# Nanobody variants at the RsfS interface

The target is bacterial ribosomal silencing factor RsfS.

Target sequence: MNIDKLAQAIEVLTDMKARDGKIIEVGPYCSYADYFVVVSATSTVHAQAMSSALRSLANGSANPEGYNTGQWILNDLGDIVVHIFLQETRSYYQFDKLWSHAPTVAIDFTPGQHQDIHKQVLSM

Starting nanobody, numbered sequentially: EVQLVESGGGLVQTGDSLRLSCAASGSISRILFMAWFRQAPGKQRELVARVFDNGVTNYADFAKVRFTISRDTAKQTVYLQMSSLRPEDTAVYYCAVASMMTLYWGQGTQVTVSS

Modelled complex:
Amino acid sequence: MNIDKLAQAIEVLTDMKARDGKIIEVGPYCSYADYFVVVSATSTVHAQAMSSALRSLANGSANPEGYNTGQWILNDLGDIVVHIFLQETRSYYQFDKLWSHAPTVAIDFTPGQHQDIHKQVLSM
Amino acid sequence: EVQLVESGGGLVQTGDSLRLSCAASGSISRILFMAWFRQAPGKQRELVARVFDNGVTNYADFAKVRFTISRDTAKQTVYLQMSSLRPEDTAVYYCAVASMMTLYWGQGTQVTVSS
């Protein structure tokens, strides 16, 4: 698990003005990742822009699944998977409810606010 | 296209057992969990049990003692062993499989438990 990579991803998403972000500890339930980061975008172009901004942190060079539609983009960073949803798509699939039993932490995307991701993840 | 096919439903008596099976018709990559839900007439669909990719299980309170979920990962098949069935277990039972990007549903199998 790379907590610094998690903080880097959240910094990128903050700079890109992501909304409604959560960190979900999925490692107790699956072998594909330790954490999901889930955010909402205001448009498909916004979702694609966020996905592109995460490219330098990505595990591998392939285009992220769902990139072309911009409705739900899966960005595989290795131990961390970033789910970028168009806002209405996130509600339609009730994604958050599927993981309601897992430890979660809300991400504060407020500009100028300092969030200690290391402390928050350790308290999960 | 992937389809989930349930089997094993039917009419049984109070106290009987049933084993439900659900198999995927094609390959599903990156499965997060496999699950059984049920829906009685006039009620909302509710979780019965699920098994996550790493084998951890999660049961509804009504199912914890009497039902067991299991899976055969190689065959992409999930099972629900139901014991000590009661009339209130009467419902359509649905198989569900969640992958990273998709939630698949079966068509459902009827379970009817008579007094």

All structures and binding outcomes here are computed predictions, with no experimental support.

## CDR2 and its neighbouring loops

The first variant is p.Phe52Arg + p.Asp53Glu. Binder Phe52 rests on target Tyr29, while Asp53 contacts target Cys30 and hydrogen-bonds to Ser31 and Tyr32. If tested, it should come out far behind the starting sequence. No reliable complex emerges, perhaps because longer, charged side chains fit poorly here.

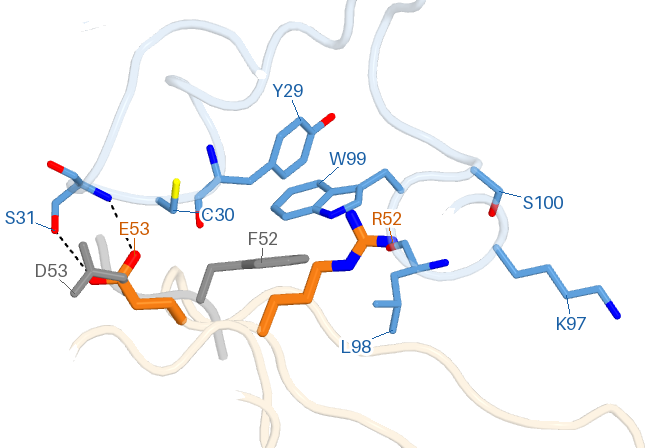
p.Phe52Arg + p.Asp53Glu near target Tyr29, Cys30 and Ser31, with old side chains gray, new ones orange and target residues blue. Each close-up shows one of several predicted models, with close polar atoms joined by dashes; the text follows the consensus of the predictions, so the two can differ.

In p.Asn54Phe + p.Leu103Val, the outgoing Asn54 touches target Tyr29 and hydrogen-bonds to the Pro28 and Tyr29 backbone; Leu103 has no steady partner. In silico, the pair should greatly raise affinity, and it becomes the parent sequence. Phe54 covers target Pro28 through Ser31, and Val103 reaches target Trp72, Tyr93 and Leu98. Added nonpolar contact probably outweighs the hydrogen bonds lost at Ser31 and Tyr32.

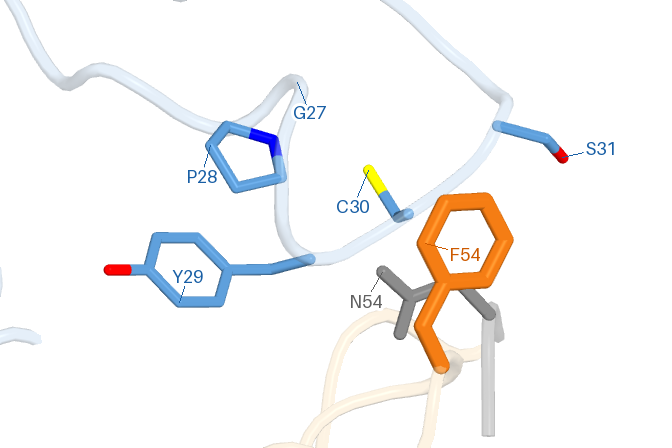
p.Asn54Phe beside target Pro28 through Ser31.

Next, p.Ile31Leu + p.Leu32Asn alters CDR1, where Ile31 grazes target Tyr32 and Leu32 sits against target Cys30, Tyr32, Phe36 and Trp99. Should both be made, recognition is predicted to deteriorate sharply. The model cannot place this binder dependably. A polar amide among aromatic rings is a plausible cause, though neither mutation is isolated.

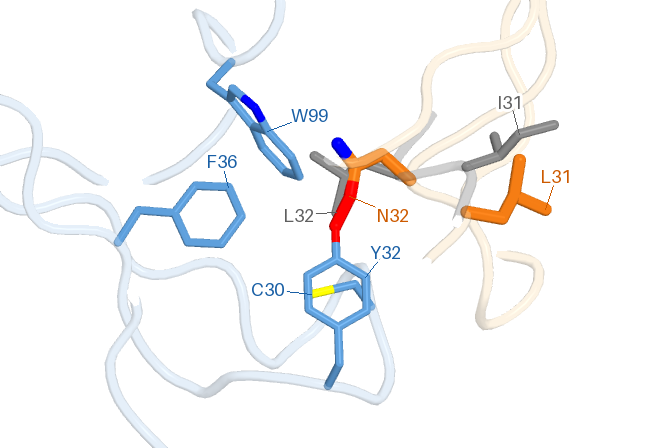
p.Ile31Leu + p.Leu32Asn near target Tyr32, Phe36 and Trp99.

The single mutation p.Phe52Gly removes the ring lying against target Tyr29. Against the parent sequence, the prediction is much weaker binding. No credible binding mode remains, suggesting that the loop, as otherwise composed, relies on that ring.

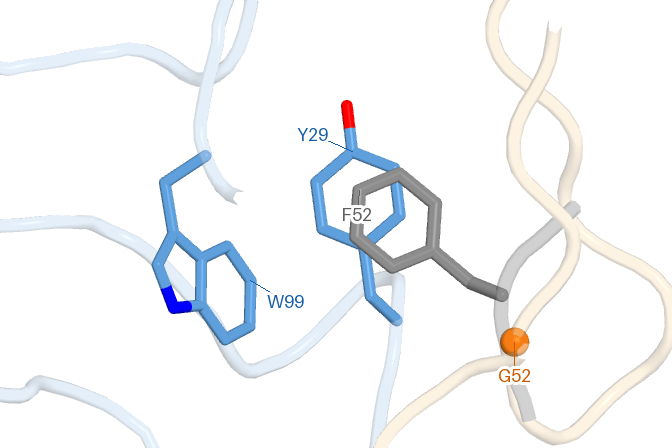
p.Phe52Gly near target Tyr29 and Trp99.

The variant p.Phe52Val + p.Thr102Ile replaces the same Tyr29 contact, along with a threonine that skims target Trp72. If it is introduced, binding is expected to weaken greatly. Placement is again uncertain; valine may not stand in for the ring, but Ile102 could also contribute.

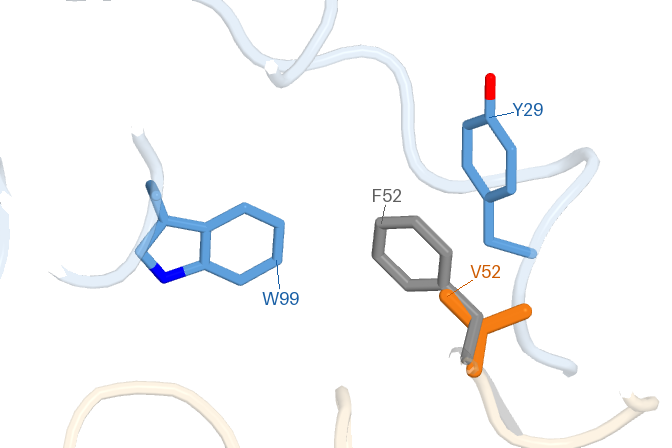
p.Phe52Val, laid onto the parent's pose, near target Tyr29 and Trp99.

In p.Phe54Asn + p.Met101Leu, the ring covering target Pro28 through Ser31 goes, as does a methionine touching target Glu65, Trp72 and Leu74. If tested, this variant should fall far behind the parent sequence. Asn54 touches Tyr29 and hydrogen-bonds to the Pro28 backbone, Leu101 misses Trp72, and the framework loses target Lys97. New hydrogen bonds elsewhere apparently cannot replace the lost surface.

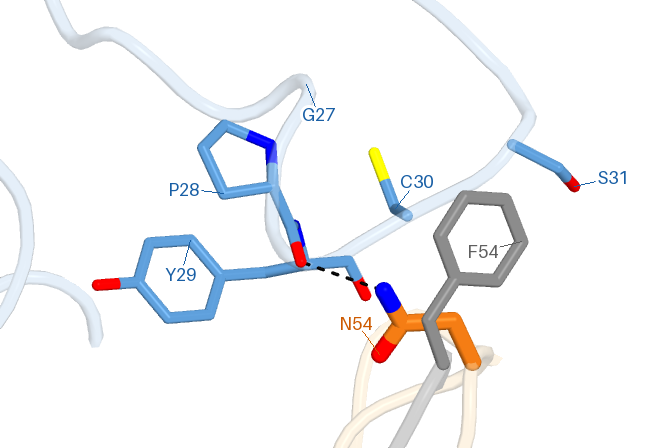
p.Phe54Asn beside target Pro28 through Ser31.

The pair p.Phe52Gly + p.Asp53Asn removes the ring on target Tyr29 and neutralizes an aspartate that touches target Cys30 and shares a backbone hydrogen bond with Tyr29. In silico, it should raise affinity, and it becomes the parent sequence. Asn53 keeps that bond, and Gly52 only brushes Tyr29. Binder Asn58 now contacts and hydrogen-bonds to Tyr29, while Val56 reaches target Pro28, which Phe54 releases. Because Gly52 alone fares badly in the same parent, Asn53 makes the difference in this context, perhaps by letting the loop resettle without a charge.

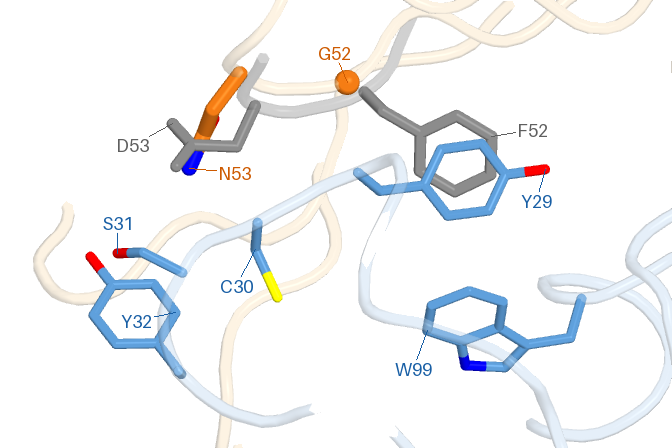
p.Phe52Gly + p.Asp53Asn near target Tyr29, Cys30 and Ser31.

On its own, p.Phe54Asn removes the ring now lying across target Tyr29, Cys30 and Ser31. Should it be made, recognition is predicted to deteriorate greatly. Asn54 touches Tyr29 and hydrogen-bonds to the Pro28 backbone, but binder Arg45 and Arg50 lose hydrogen bonds to target Lys97 and Ser100. This isolates the value of Phe54, whose broad face probably steadies the interface.

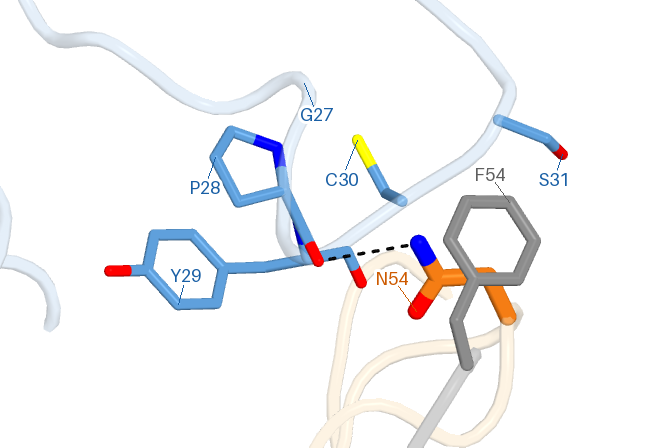
p.Phe54Asn alone, beside target Pro28 through Ser31.

The variant p.Leu32Val + p.Phe54Asp replaces that ring and shortens the leucine touching target Cys30, Tyr32, Phe36 and Trp99. Relative to the parent sequence, predicted binding is far weaker. Val32 no longer reaches Tyr32 or Phe36, and Asp54 retains only Tyr29. Both losses of nonpolar contact may contribute.

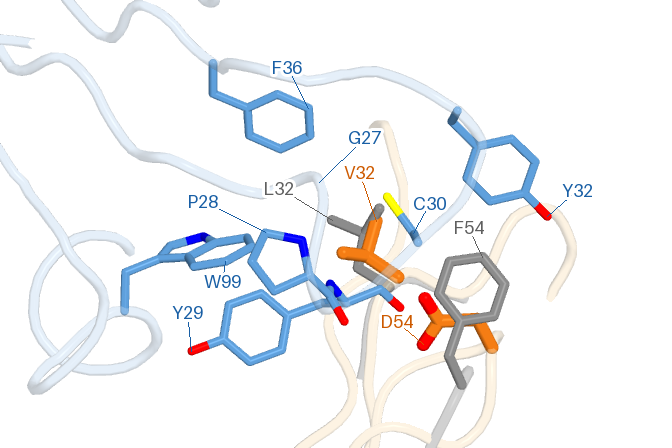
p.Leu32Val + p.Phe54Asp near target Tyr29, Cys30, Tyr32, Phe36 and Trp99.

## Around CDR3

In p.Val56Arg + p.Met100Phe, the original valine touches target Pro28 and Tyr29, and the methionine lies among target Tyr32, Phe36, Leu74 and Val81. If both are introduced, binding is expected to weaken markedly. Arg56 keeps the valine's partners, whereas Phe100 loses Val81. A rigid ring may follow this hydrophobic surface less well than a flexible chain.

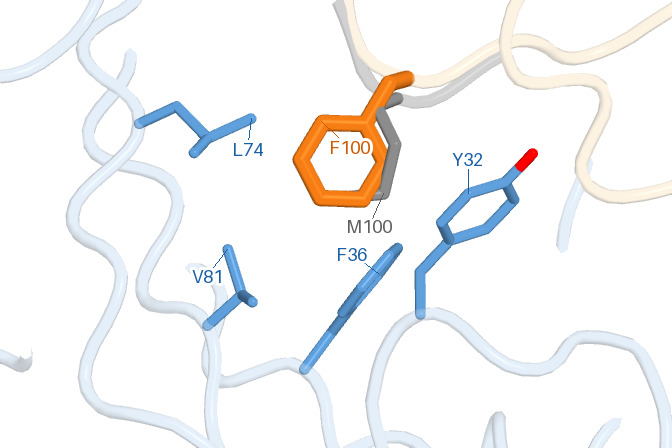
p.Met100Phe among target Tyr32, Phe36, Leu74 and Val81.

The mutation p.Ala98Pro changes a binder alanine that touches target Leu98. If tested, it should come out ahead, and it becomes the parent sequence. Pro98 keeps the same partner, and binder Arg45 loses some contact with target Lys97. The contacts do not explain the gain; proline may stiffen CDR3 in a suitable shape.

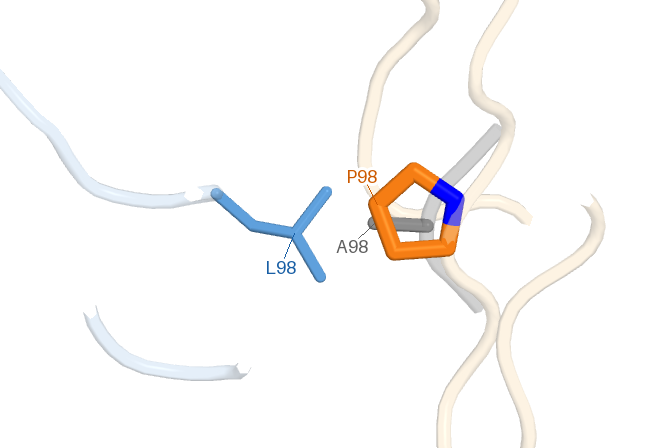
p.Ala98Pro against target Leu98.

## Around CDR1

In p.Arg30His + p.Gly52Ala, the original arginine leans on target Tyr32 and forms a salt bridge with target Glu65, while the glycine just meets target Tyr29. In silico, the pair should lower affinity substantially. No trustworthy complex is obtained. Shorter, mostly neutral histidine is unlikely to keep the salt bridge, and alanine may restrict CDR2.

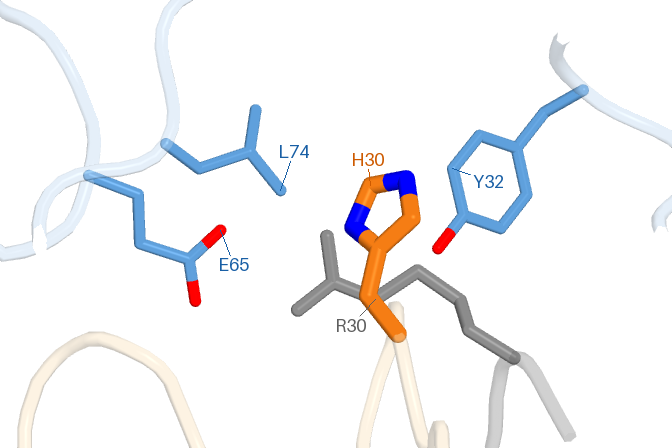
p.Arg30His near target Tyr32, Glu65 and Leu74.

The variant p.Leu32Pro + p.Phe33Tyr changes a leucine touching target Tyr32, Phe36 and Trp99 and a phenylalanine touching target Leu98 and Trp99. Should it be made, recognition is predicted to deteriorate severely. Its position on the target is unresolved. Proline could distort CDR1, or the added hydroxyl could sit poorly in nonpolar surroundings.

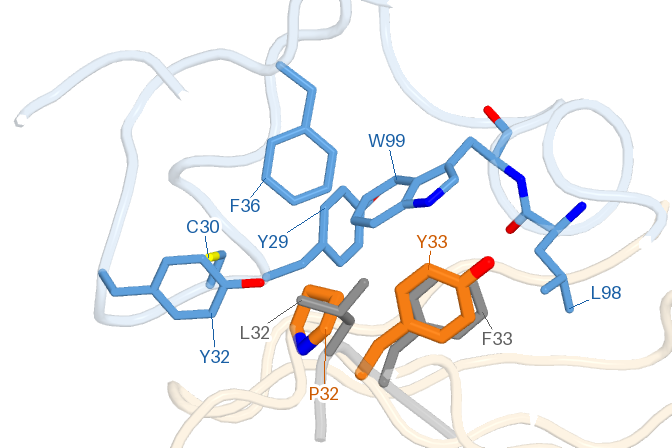
p.Leu32Pro + p.Phe33Tyr near target Tyr32, Phe36, Leu98 and Trp99.

## Along CDR2 and toward target Trp99

The mutation p.Arg50Phe replaces an arginine that touches target Tyr29 and Trp99 and hydrogen-bonds to the backbone of target Leu98 and Ser100. Compared with the parent sequence, modelled binding is far weaker. No convincing arrangement appears, probably because phenylalanine cannot donate those bonds.

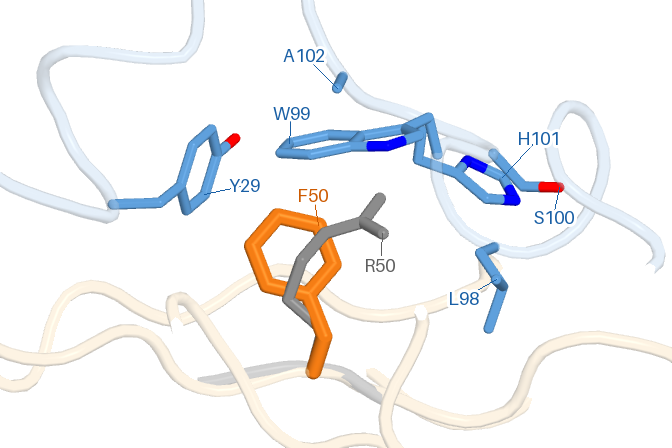
p.Arg50Phe, laid onto the parent's pose, near target Tyr29, Leu98, Trp99 and Ser100.

In p.Phe54His + p.Met101Ser, the outgoing ring covers target Tyr29 through Ser31, and the methionine touches target Glu65, Trp72 and Leu74. If the pair is introduced, binding is expected to weaken. His54 finds no steady partner, and Ser101 only grazes Glu65 and Trp72. Smaller, more polar residues seem to cover both sites poorly, though binder Gln44 gains a hydrogen bond to target Lys97.

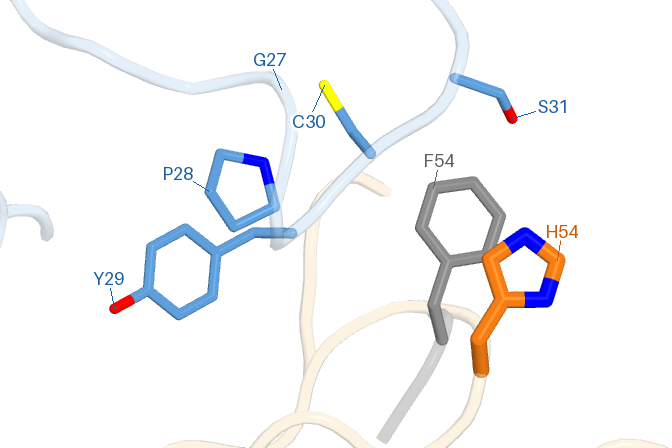
p.Phe54His beside target Tyr29, Cys30 and Ser31.

Taken alone, p.Val56Arg replaces the valine against target Pro28 and Tyr29. If tested, it should come out about level with the parent sequence, which is retained. Arg56 preserves both contacts, presumably through its aliphatic stem. This points to Phe100 as the liability in the earlier pair, although that parent lacked Pro98.

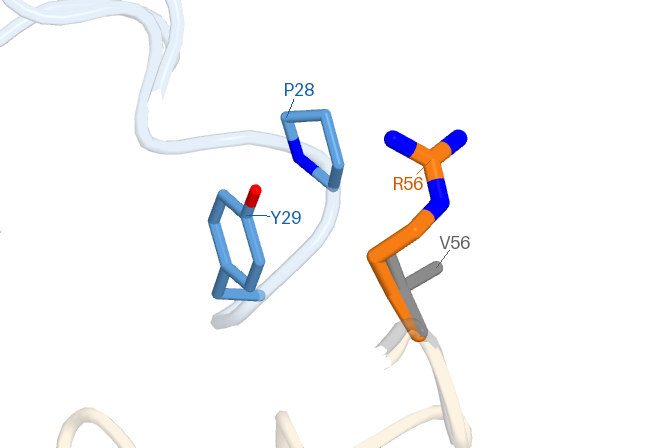
p.Val56Arg beside target Pro28 and Tyr29.

The mutation p.Arg50Asn shortens the side chain that spans target Tyr29 and Trp99 and bonds to the Leu98 and Ser100 backbone. In silico, it should greatly lower affinity. The binder shifts: Asn50 touches target Leu98 and hydrogen-bonds to the target Tyr93 backbone, while binder Leu32 and Phe33 trade target Trp99 for Trp72. Polarity alone appears insufficient without arginine's reach.

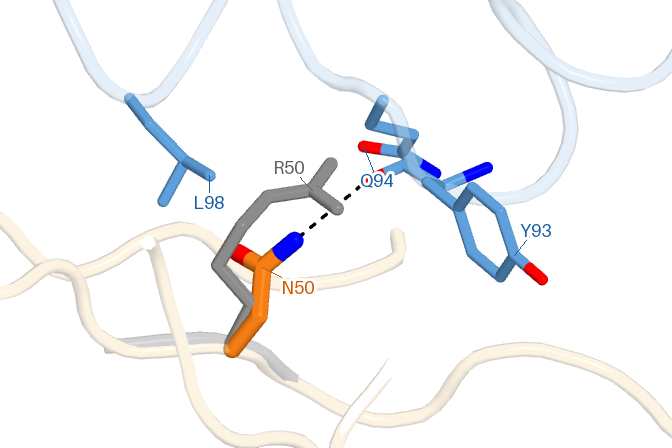
p.Arg50Asn, with the old binder laid onto the new pose, near target Tyr93, Gln94 and Leu98.

## The assembled interface

The best design carries p.Phe52Gly + p.Asp53Asn + p.Asn54Phe + p.Ala98Pro + p.Leu103Val. Its interface is modelled confidently, and it is predicted to bind far better than the starting nanobody.

Final sequence: EVQLVESGGGLVQTGDSLRLSCAASGSISRILFMAWFRQAPGKQRELVARVGNFGVTNYADFAKVRFTISRDTAKQTVYLQMSSLRPEDTAVYYCAVPSMMTVYWGQGTQVTVSS

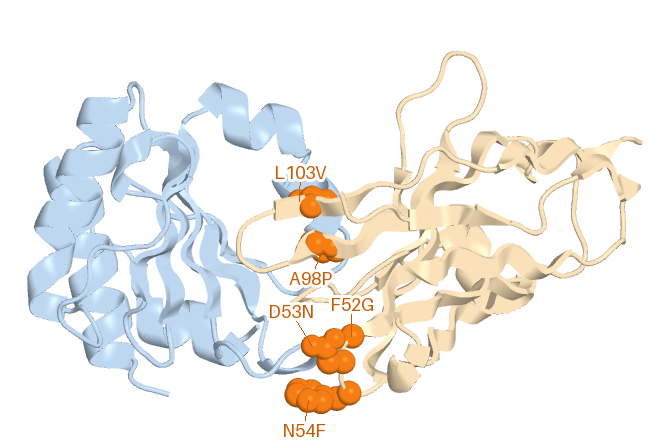
The whole final complex, with the target pale blue, the binder pale orange and side chains that differ from the start as orange spheres.

The predictions favor broad nonpolar coverage anchored by a few polar bonds. Single mutations give the clearest support to binder Phe54, an aromatic face across target Tyr29 through Ser31; Arg50, a long donor to the target Leu98 and Ser100 backbone; and Pro98, beside target Leu98. Gly52 is favored only together with Asn53, while position 56 accepts valine or arginine.

Evidence from paired mutations also favors hydrophobic Leu32 and Phe33 around target Trp99, flexible Met100 and Met101 over target Phe36, Trp72, Leu74 and Val81, Val103 near target Tyr93, and positively charged Arg30 opposite target Glu65. The predictions argue against shortening Arg50 or removing its charge, putting smaller or polar residues at binder positions 32, 54 and 101, placing a rigid ring at 100, or stripping the ring from 52 while Asp53 remains.